# Designing a minibinder against the YwpF-like protein

The target was the YwpF-like protein from Kurthia sibirica.

Target sequence: MKTFKMLTLERFVDDRFISYPLVDGIIINQENSHHTWILEMYAEEQYAEDFKSFIGTDEVIEVRAIISYPDNEPAAFRVVVKEMKVLNGQVSILFKGTLKTQRRQYAELLLEKLVVDGYSGEDLVKQFRSDMMTRPRIKP

Starting binder sequence: MDFDKITEEELKEAAKAYDKNDLDIFKDLSDREIFYDILLIRIYKKTKSYKKALREFKKLIKKQ

The two are predicted to dock like this:
């Protein structure tokens, strides 16, 4: 289990991200067989309204967060809203879900792997095109 | 945590582990248990008092 500071949280709605200013936040990689993550958002109470209707549902939402350092790329997650409690004018909201590997990020990792494996030229292009369709697991 | 039996020293150690992002204390806990531990730690850090933190926490979890 690995734990990180969550610096920002944004939610994907109607083709844009809505930003939620955080008082504090934490991300937990449970490192289990289901690859689950727990995110906790601690923010001003007014932001609870955007998440109340999801409590007790299995509705999946997309969020992204900057983890540990401000200059890291945002990480995207597919999560459900698990718990919420209002605490002295602020709200704690718990999310559970999985890390979303974006198509661009996968493509960059795949290209690097294929170059390391010795593919070049036309062979690189053919293998890359094939692998982008089948999305094989990338091993180090 | 067992909130009826947690000691002051255990809560202090949990708050220290939280500040260091060393949260093995969440291992094998349910989502609700993790959430309640986070809430108790936040209240403790704000009140700086074991007794006040437990009192406020227990009031909080009785509400819907």
């Amino acid at each position: 289990m690995k734990t990180f500071k969550m610096l920002t949280l944004e939610r994907f709605v109607d083709d844009r991200f809505i930003s939620y200013p955080l008082v504090d936040g934490i991300i937990i990689n449970q490192e289990n067989s289901h690859h689950t993550w727990i995110l906790e958002m601690y923010a001003e109470e007014q932001y609870a309204e955007d998440f109340k209707s999801f409590i007790g549902t299995d509705e999946v939402i997309e969020v992204r967060a900057i983890i540990s350092y401000p200059d890291n790329e945002p990480a995207a997650f597919r999560v459900v809203v698990k718990e919420m409690k209002v605490l002295n004018g602020q709200v704690s909201i718990l999310f559970k879900g999985t890390l979303k590997t974006q198509r661009r990020q996968y493509a960059e990792l795949l290209l690097e792997k294929l170059v390391v494996d010795g593919y070049s030229g036309e062979d690189l292009v053919k293998q890359f095109r094939s692998d982008m369709m089948t999305r094989p697991r990338i091993k180090p | 945590m067992d909130f009826d039996k947690i000691t002051e020293e255990e809560l202090k150690e949990a708050a220290k582990a939280y500040d260091k992002n060393d949260l093995d204390i969440f291992k094998d806990l349910s989502d609700r248990e993790i959430f309640y531990d986070i809430l108790l730690i936040r209240i403790y850090k704000k009140t700086k008092s074991y007794k006040k933190a437990l009192r406020e926490f227990k009031k909080l979890i009785k509400k819907q």

All structures and effects on binding described here were predicted by computer, and none was measured.

## The binder's loop and second helix

The first step combined Lys27Tyr in the binder's loop with Ile61Glu in its third helix. Lys27 had only grazed target Met1, and Ile61 target Lys85. Predicted affinity was lower, and the starting design was retained. Tyr27 stayed at the margin of Met1, while Glu61 found no steady partner. Binder Asn21 and Tyr36 gained packing, but Leu23 lost its contact with target Thr3. These shifts did not clearly explain the result.

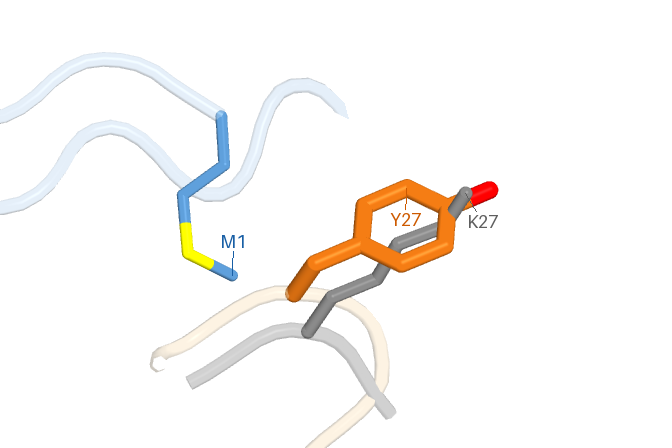
Lys27Tyr near target Met1, with the old side chain in gray, the new one in orange and the target in blue. In every panel, a dashed line is a polar contact in that particular model; the discussion ignores those that don't recur across predictions.

Phe35Gln replaced a ring on the second helix that had rested against target Glu83, Met84, Lys85, Ser92 and Leu94. Predicted binding was essentially unchanged, and Phe35 stayed. The glutamine still lay against Lys85, Ser92 and Leu94, and it hydrogen-bonded to the side chain and backbone of Ser92. These bonds may have made up for the lost aromatic surface.

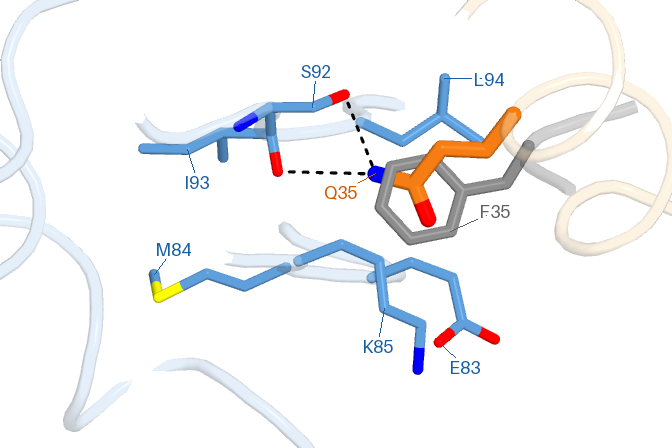
Phe35Gln beside target Glu83, Met84, Lys85, Ser92 and Leu94.

Asp31Ala and Arg42Leu were made together in the same helix. Asp31 had formed salt bridges with target Lys82 and Lys96, while Arg42 had paired with target Asp24 and Glu40 and leaned on target Tyr42. The mutations were predicted to diminish binding greatly and were discarded. No reliable complex could be modelled. Lost charge pairing was a likely cause, although the share of each mutation was unknown.

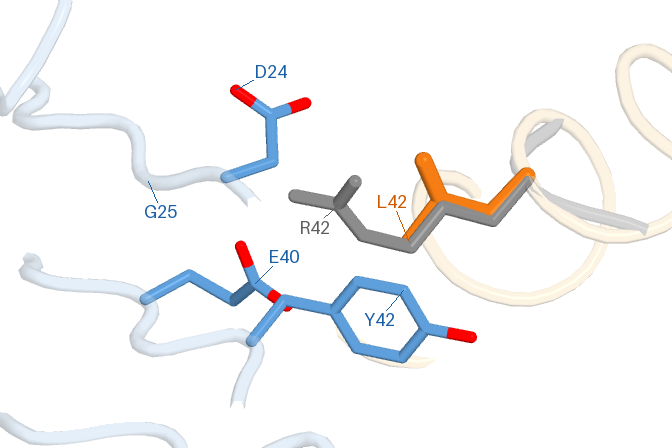
Arg42Leu, overlaid on the earlier design's pose, with target Asp24, Glu40 and Tyr42.

The next step paired Leu39Tyr with Arg42Tyr, replacing the leucine that touched target Lys85 and the arginine that bridged target Asp24 and Glu40. The predicted effect was strongly negative, and neither was kept. The binder's placement became uncertain. Tyrosine cannot supply arginine's positive charge, and the added rings may also have crowded the helix against the target's strands.

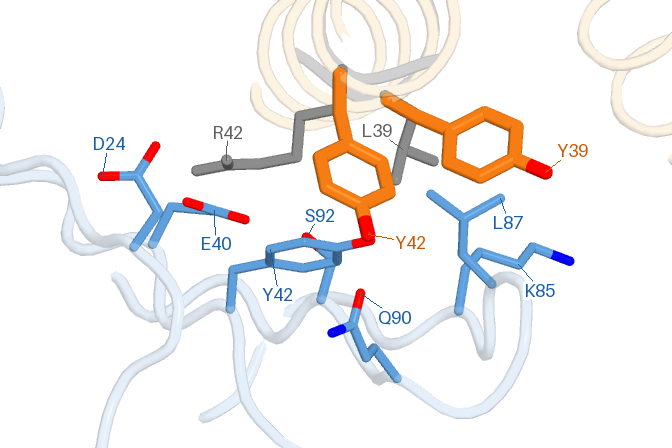
Arg42Tyr and Leu39Tyr, overlaid on the earlier pose, with target Asp24, Glu40, Tyr42, Lys85 and Leu87.

Ile38His changed a second-helix residue that had lain against target Glu40. Predicted affinity was far lower, so Ile38 remained. With no dependable model of the complex, the reason could only be inferred: a flat, polar imidazole may have fitted poorly into a space suited to a branched hydrocarbon.

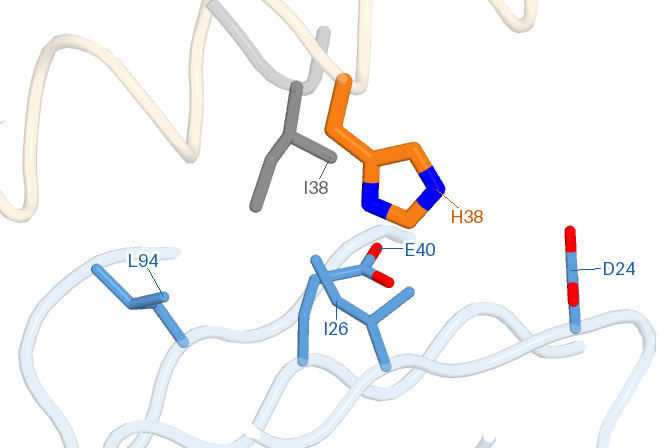
Ile38His among target Asp24, Ile26, Glu40 and Leu94.

Leu23Gln in the loop was then combined with Leu39Asp in the second helix. The leucines had contacted target Thr3 and Lys85, respectively. The pair was predicted to diminish binding sharply and was dropped. No convincing bound arrangement emerged. Both mutations exchanged nonpolar surface for groups that are costly to remove from water, and either could have been responsible.

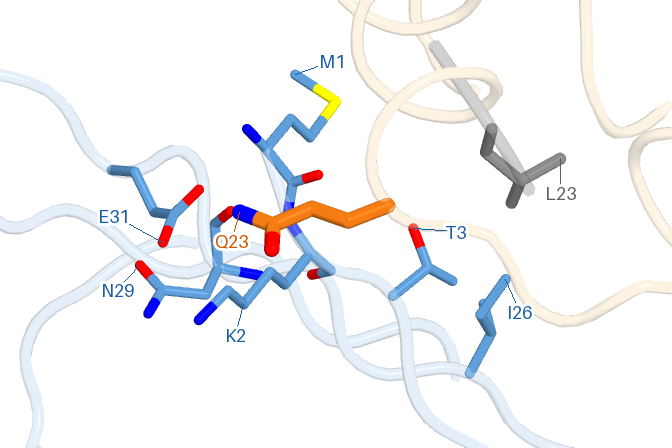
Leu23Gln, overlaid on the earlier pose, near target Met1, Lys2, Thr3 and Ile26.

## Around the target's N-terminus and Ile26

Asn21Leu altered a binder loop residue that had only brushed target Thr3, Phe4 and Lys5. It was predicted to boost binding greatly, and the variant became the best design so far. Leu21 settled against those same residues. A nonpolar side chain of similar size probably turned a loose approach into close packing along this strand.

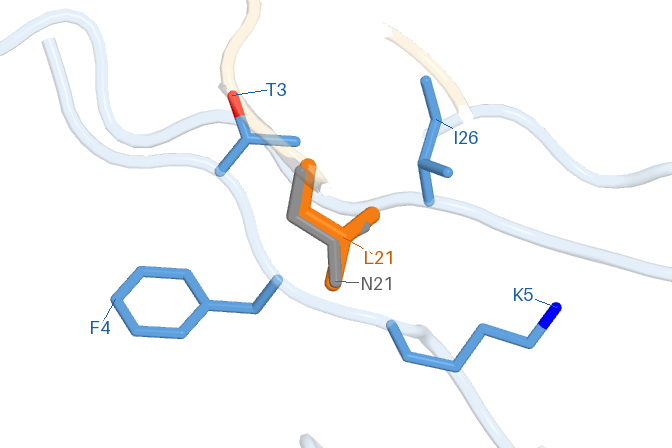
Asn21Leu beside target Thr3, Phe4, Lys5 and Ile26.

With Leu21 in place, Asp24Asn removed a charge from the binder's loop, where the aspartate had made glancing contact with target Met1. Predicted affinity was about the same, and the mutation was not adopted at this step. Asn24 had no persistent contact with the target, which suggested that this charge mattered little.

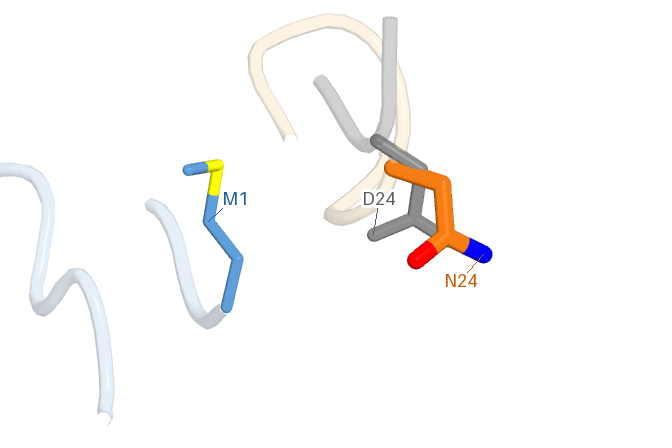
The binder's Asp24Asn mutation near target Met1.

Tyr18Phe in the first helix was tested together with Asp24Asn. Tyr18 had rested on target Ile26 and hydrogen-bonded to target Asp24, while the binder's own Asp24 had skimmed target Met1. The predicted effect was positive, and both mutations joined Leu21 in the best design so far.

Phe18 kept the Ile26 contact without the hydrogen bond, and Asn24 remained peripheral. Elsewhere, binder Arg32 gained packing against target Glu83, Leu39 reached target Leu87, and Lys46 hydrogen-bonded to the Leu87 backbone. Because Asp24Asn alone had been neutral, Tyr18Phe was the likelier source of the gain. Burying the hydroxyl may have cost more than its hydrogen bond returned.

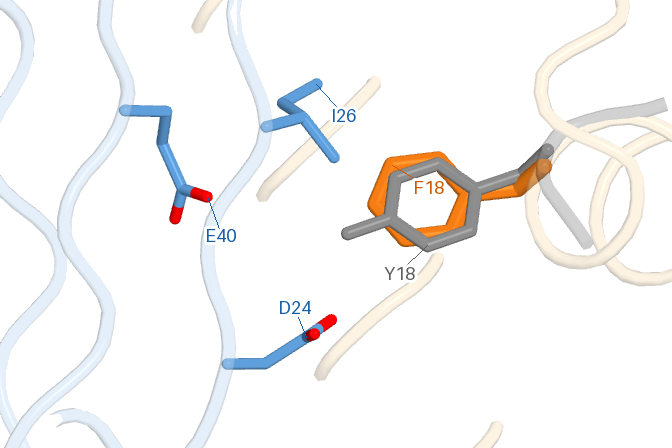
Tyr18Phe with target Asp24, Ile26 and Glu40.

## The face of the target's strands

Leu39Arg placed a charge where the binder's leucine now lay against target Lys85 and Leu87. Predicted affinity was much lower, and Leu39 was retained. Arg39 formed a salt bridge with target Glu83 and still touched Lys85, but it no longer covered Leu87. Although binder Asp31 gained a hydrogen bond to target Gln30, packing was lost at target Met1, Thr3 and Lys82. The new bonds apparently did not repay a poorer overall fit. A preference for a moderately sized aliphatic residue here would also agree with the earlier tyrosine and aspartate variants.

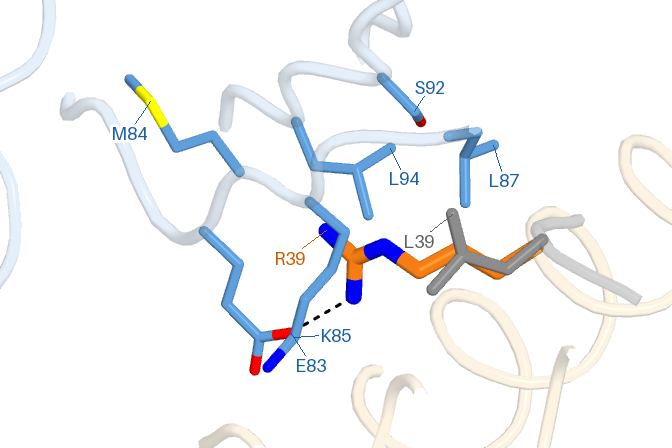
Leu39Arg among target Glu83, Lys85, Leu87, Ser92 and Leu94.

Ile38His was tried again on the updated design, in which the isoleucine touched target Ile26 as well as Glu40. The predicted effect was again strongly negative, and the mutation was rejected. The binder could not be positioned with confidence. The same result in both backgrounds supported the inference that this site suited aliphatic packing better than a polar ring.

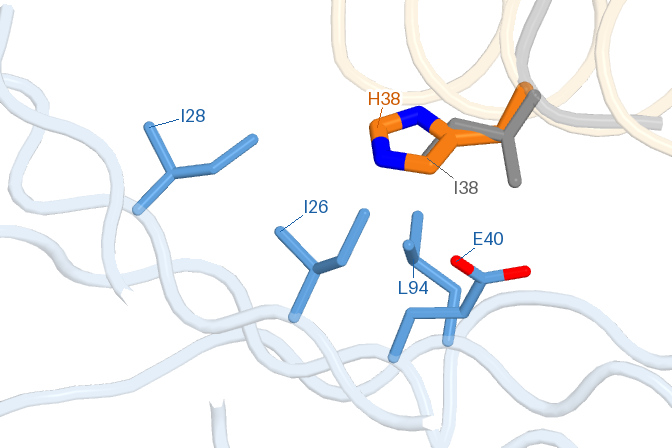
Ile38His with target Ile26, Ile28, Glu40 and Leu94.

Asn24Glu and Arg42Lys followed as a pair. Binder Asn24 had scarcely reached target Met1, whereas Arg42 had lain against target Asp24, Glu40 and Tyr42, forming salt bridges with the acids. The pair was predicted to diminish binding severely and was set aside. The modelled complex was too uncertain to interpret. Since binder position 24 had already accommodated an acid, suspicion fell on Arg42Lys, though it was not tested alone. Lysine keeps the charge but lacks the broad, flat guanidinium group that can engage neighbouring carboxylates together.

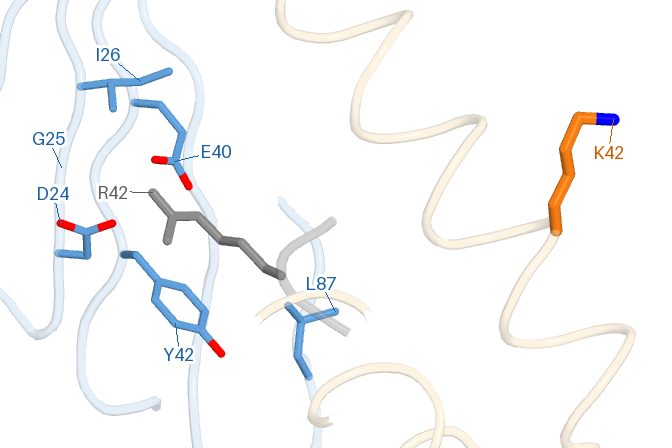
Arg42Lys, overlaid on the earlier pose, with target Asp24, Ile26, Glu40 and Tyr42.

## The flanks of the interface

Phe26Tyr in the loop was combined with Arg32Ala in the second helix. Phe26 had covered target Met1 and Ile28, and Arg32 had lain against target Glu83 in a salt bridge. Predicted affinity was lower, and neither mutation was carried forward. Tyr26 retained only a faint contact with Met1, and Ala32 made no steady contact. Either the lost packing or the lost ion pair could have accounted for the decline.

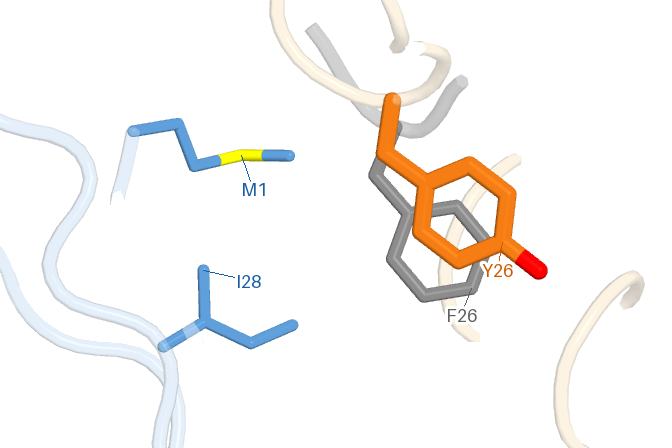
Phe26Tyr beside target Met1 and Ile28.

Lys46Glu reversed a charge on the second helix, where the lysine had hydrogen-bonded to target Gln90 and to the backbone of target Leu87 and Asn88. The predicted effect was roughly neutral, and Lys46 stayed. Glu46 merely grazed Asn88, and binder Leu60 lost contact with Leu87. The lysine's bonds seemed to add little, perhaps because water could satisfy the same groups.

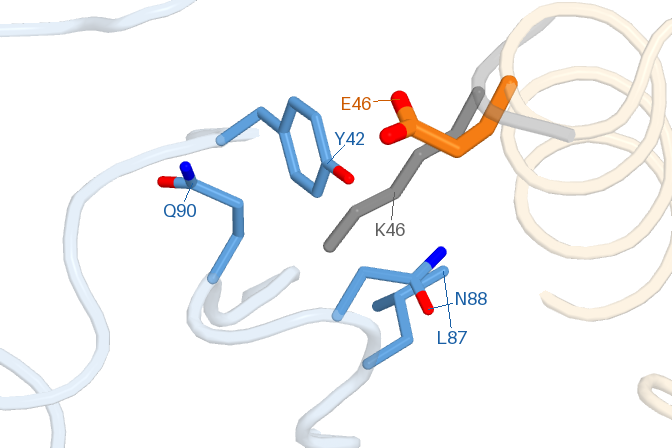
Lys46Glu near target Tyr42, Leu87, Asn88 and Gln90.

Arg32Val replaced the binder's salt-bridge partner for target Glu83. It was predicted to diminish binding and was not kept. Val32 made no lasting contact with the target, and neighbouring Asp31 lost its packing against target Lys82. The arginine's reach and charge therefore appeared useful, and their loss may also have contributed when Arg32Ala accompanied Phe26Tyr.

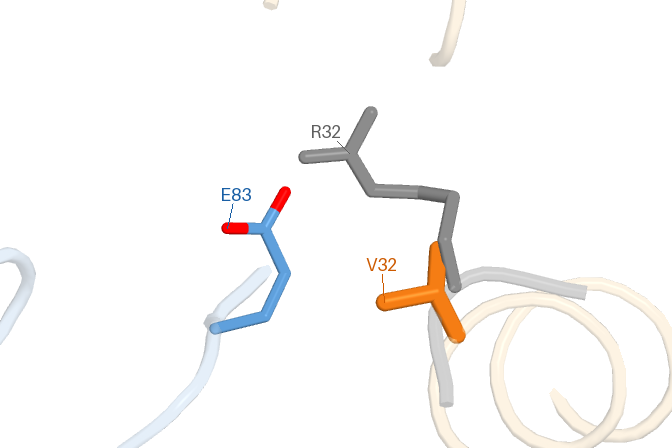
Arg32Val opposite target Glu83.

## The first helix and adjoining loop

Phe18Met exchanged the binder ring resting on target Ile26 for a flexible nonpolar chain. Predicted affinity hardly changed, and Phe18 was retained. Met18 also lay against Ile26, although binder Ile38 lost its contact with that residue. Together with Tyr18Phe, this suggested that nonpolar character mattered more here than aromaticity.

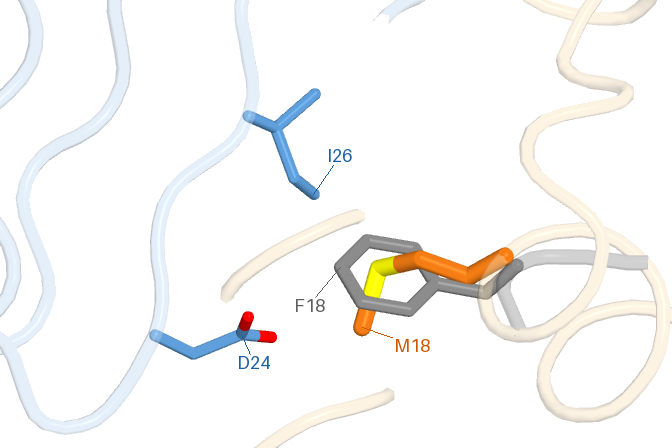
Phe18Met with target Asp24 and Ile26.

Phe18His and Leu21Glu were introduced together. Phe18 had contacted target Ile26, and Leu21 had lain along target Thr3, Phe4 and Lys5. The predicted effect was large and negative, so both were rejected. His18 still touched Ile26. Glu21 kept Phe4 and Lys5 and hydrogen-bonded to the Lys5 backbone, but it lost Thr3, while binder Asp31 lost its packing and salt bridge with target Lys82. Polar groups probably served one or both sites poorly, but their effects could not be separated.

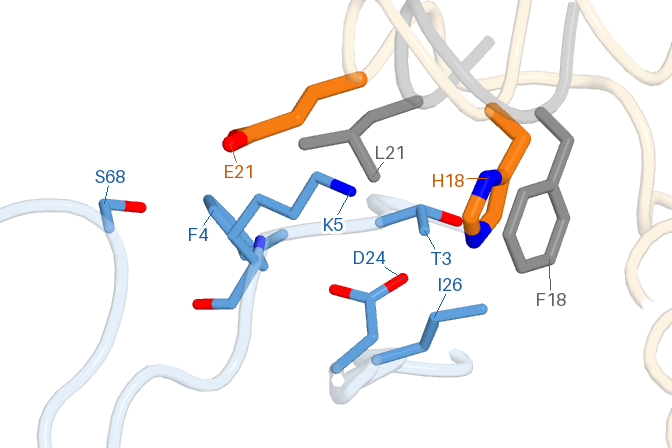
Leu21Glu and Phe18His with target Thr3, Phe4, Lys5, Asp24 and Ile26.

## The interface as a whole

The best design overall carried Tyr18Phe, Asn21Leu and Asp24Asn. Its predicted affinity was far higher than that of the starting design, and its interface was modelled with confidence.

Final binder sequence: MDFDKITEEELKEAAKAFDKLDLNIFKDLSDREIFYDILLIRIYKKTKSYKKALREFKKLIKKQ

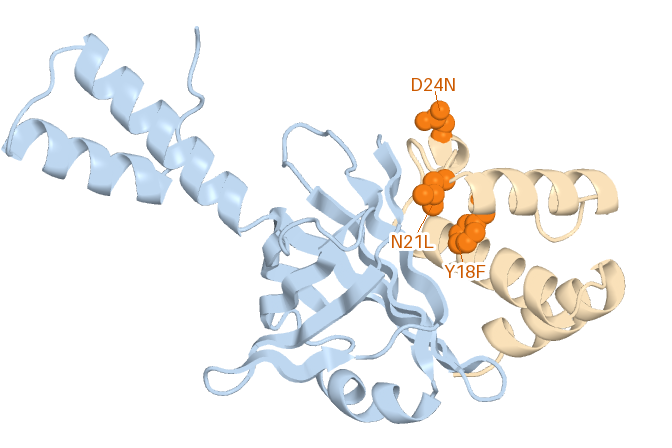
The final complex, with the target in pale blue, the binder in pale orange and the side chains that differ from the start as orange spheres.

The predictions favored a binder whose second helix laid aliphatic side chains across the target's strands, with Ile38 against target Ile26 and Glu40, and Leu39 against target Lys85 and Leu87. Around these, they favored complementary charges: Arg42 for target Asp24 and Glu40, Arg32 for target Glu83, and Asp31 for target Lys82 and Lys96. The evidence for Arg42 and Asp31 came only from paired mutations.

Outside that helix, the predictions favored leucine at binder position 21, along target Thr3 to Lys5, and phenylalanine or methionine at position 18, over target Ile26. Binder Leu23 and Phe26 also seemed worth preserving, although neither was changed alone. There was more freedom at binder positions 24, 35 and 46, which tolerated asparagine, glutamine and glutamate, respectively.

The changes to avoid, according to the predictions, were histidine at position 38, charged or bulkier residues at 39, short side chains at 32, polar residues at 18 and 21 together, and probably the replacement of Arg42, even by lysine. Variants that traded nonpolar packing for a new hydrogen bond or salt bridge were at best predicted to bind about as well as before.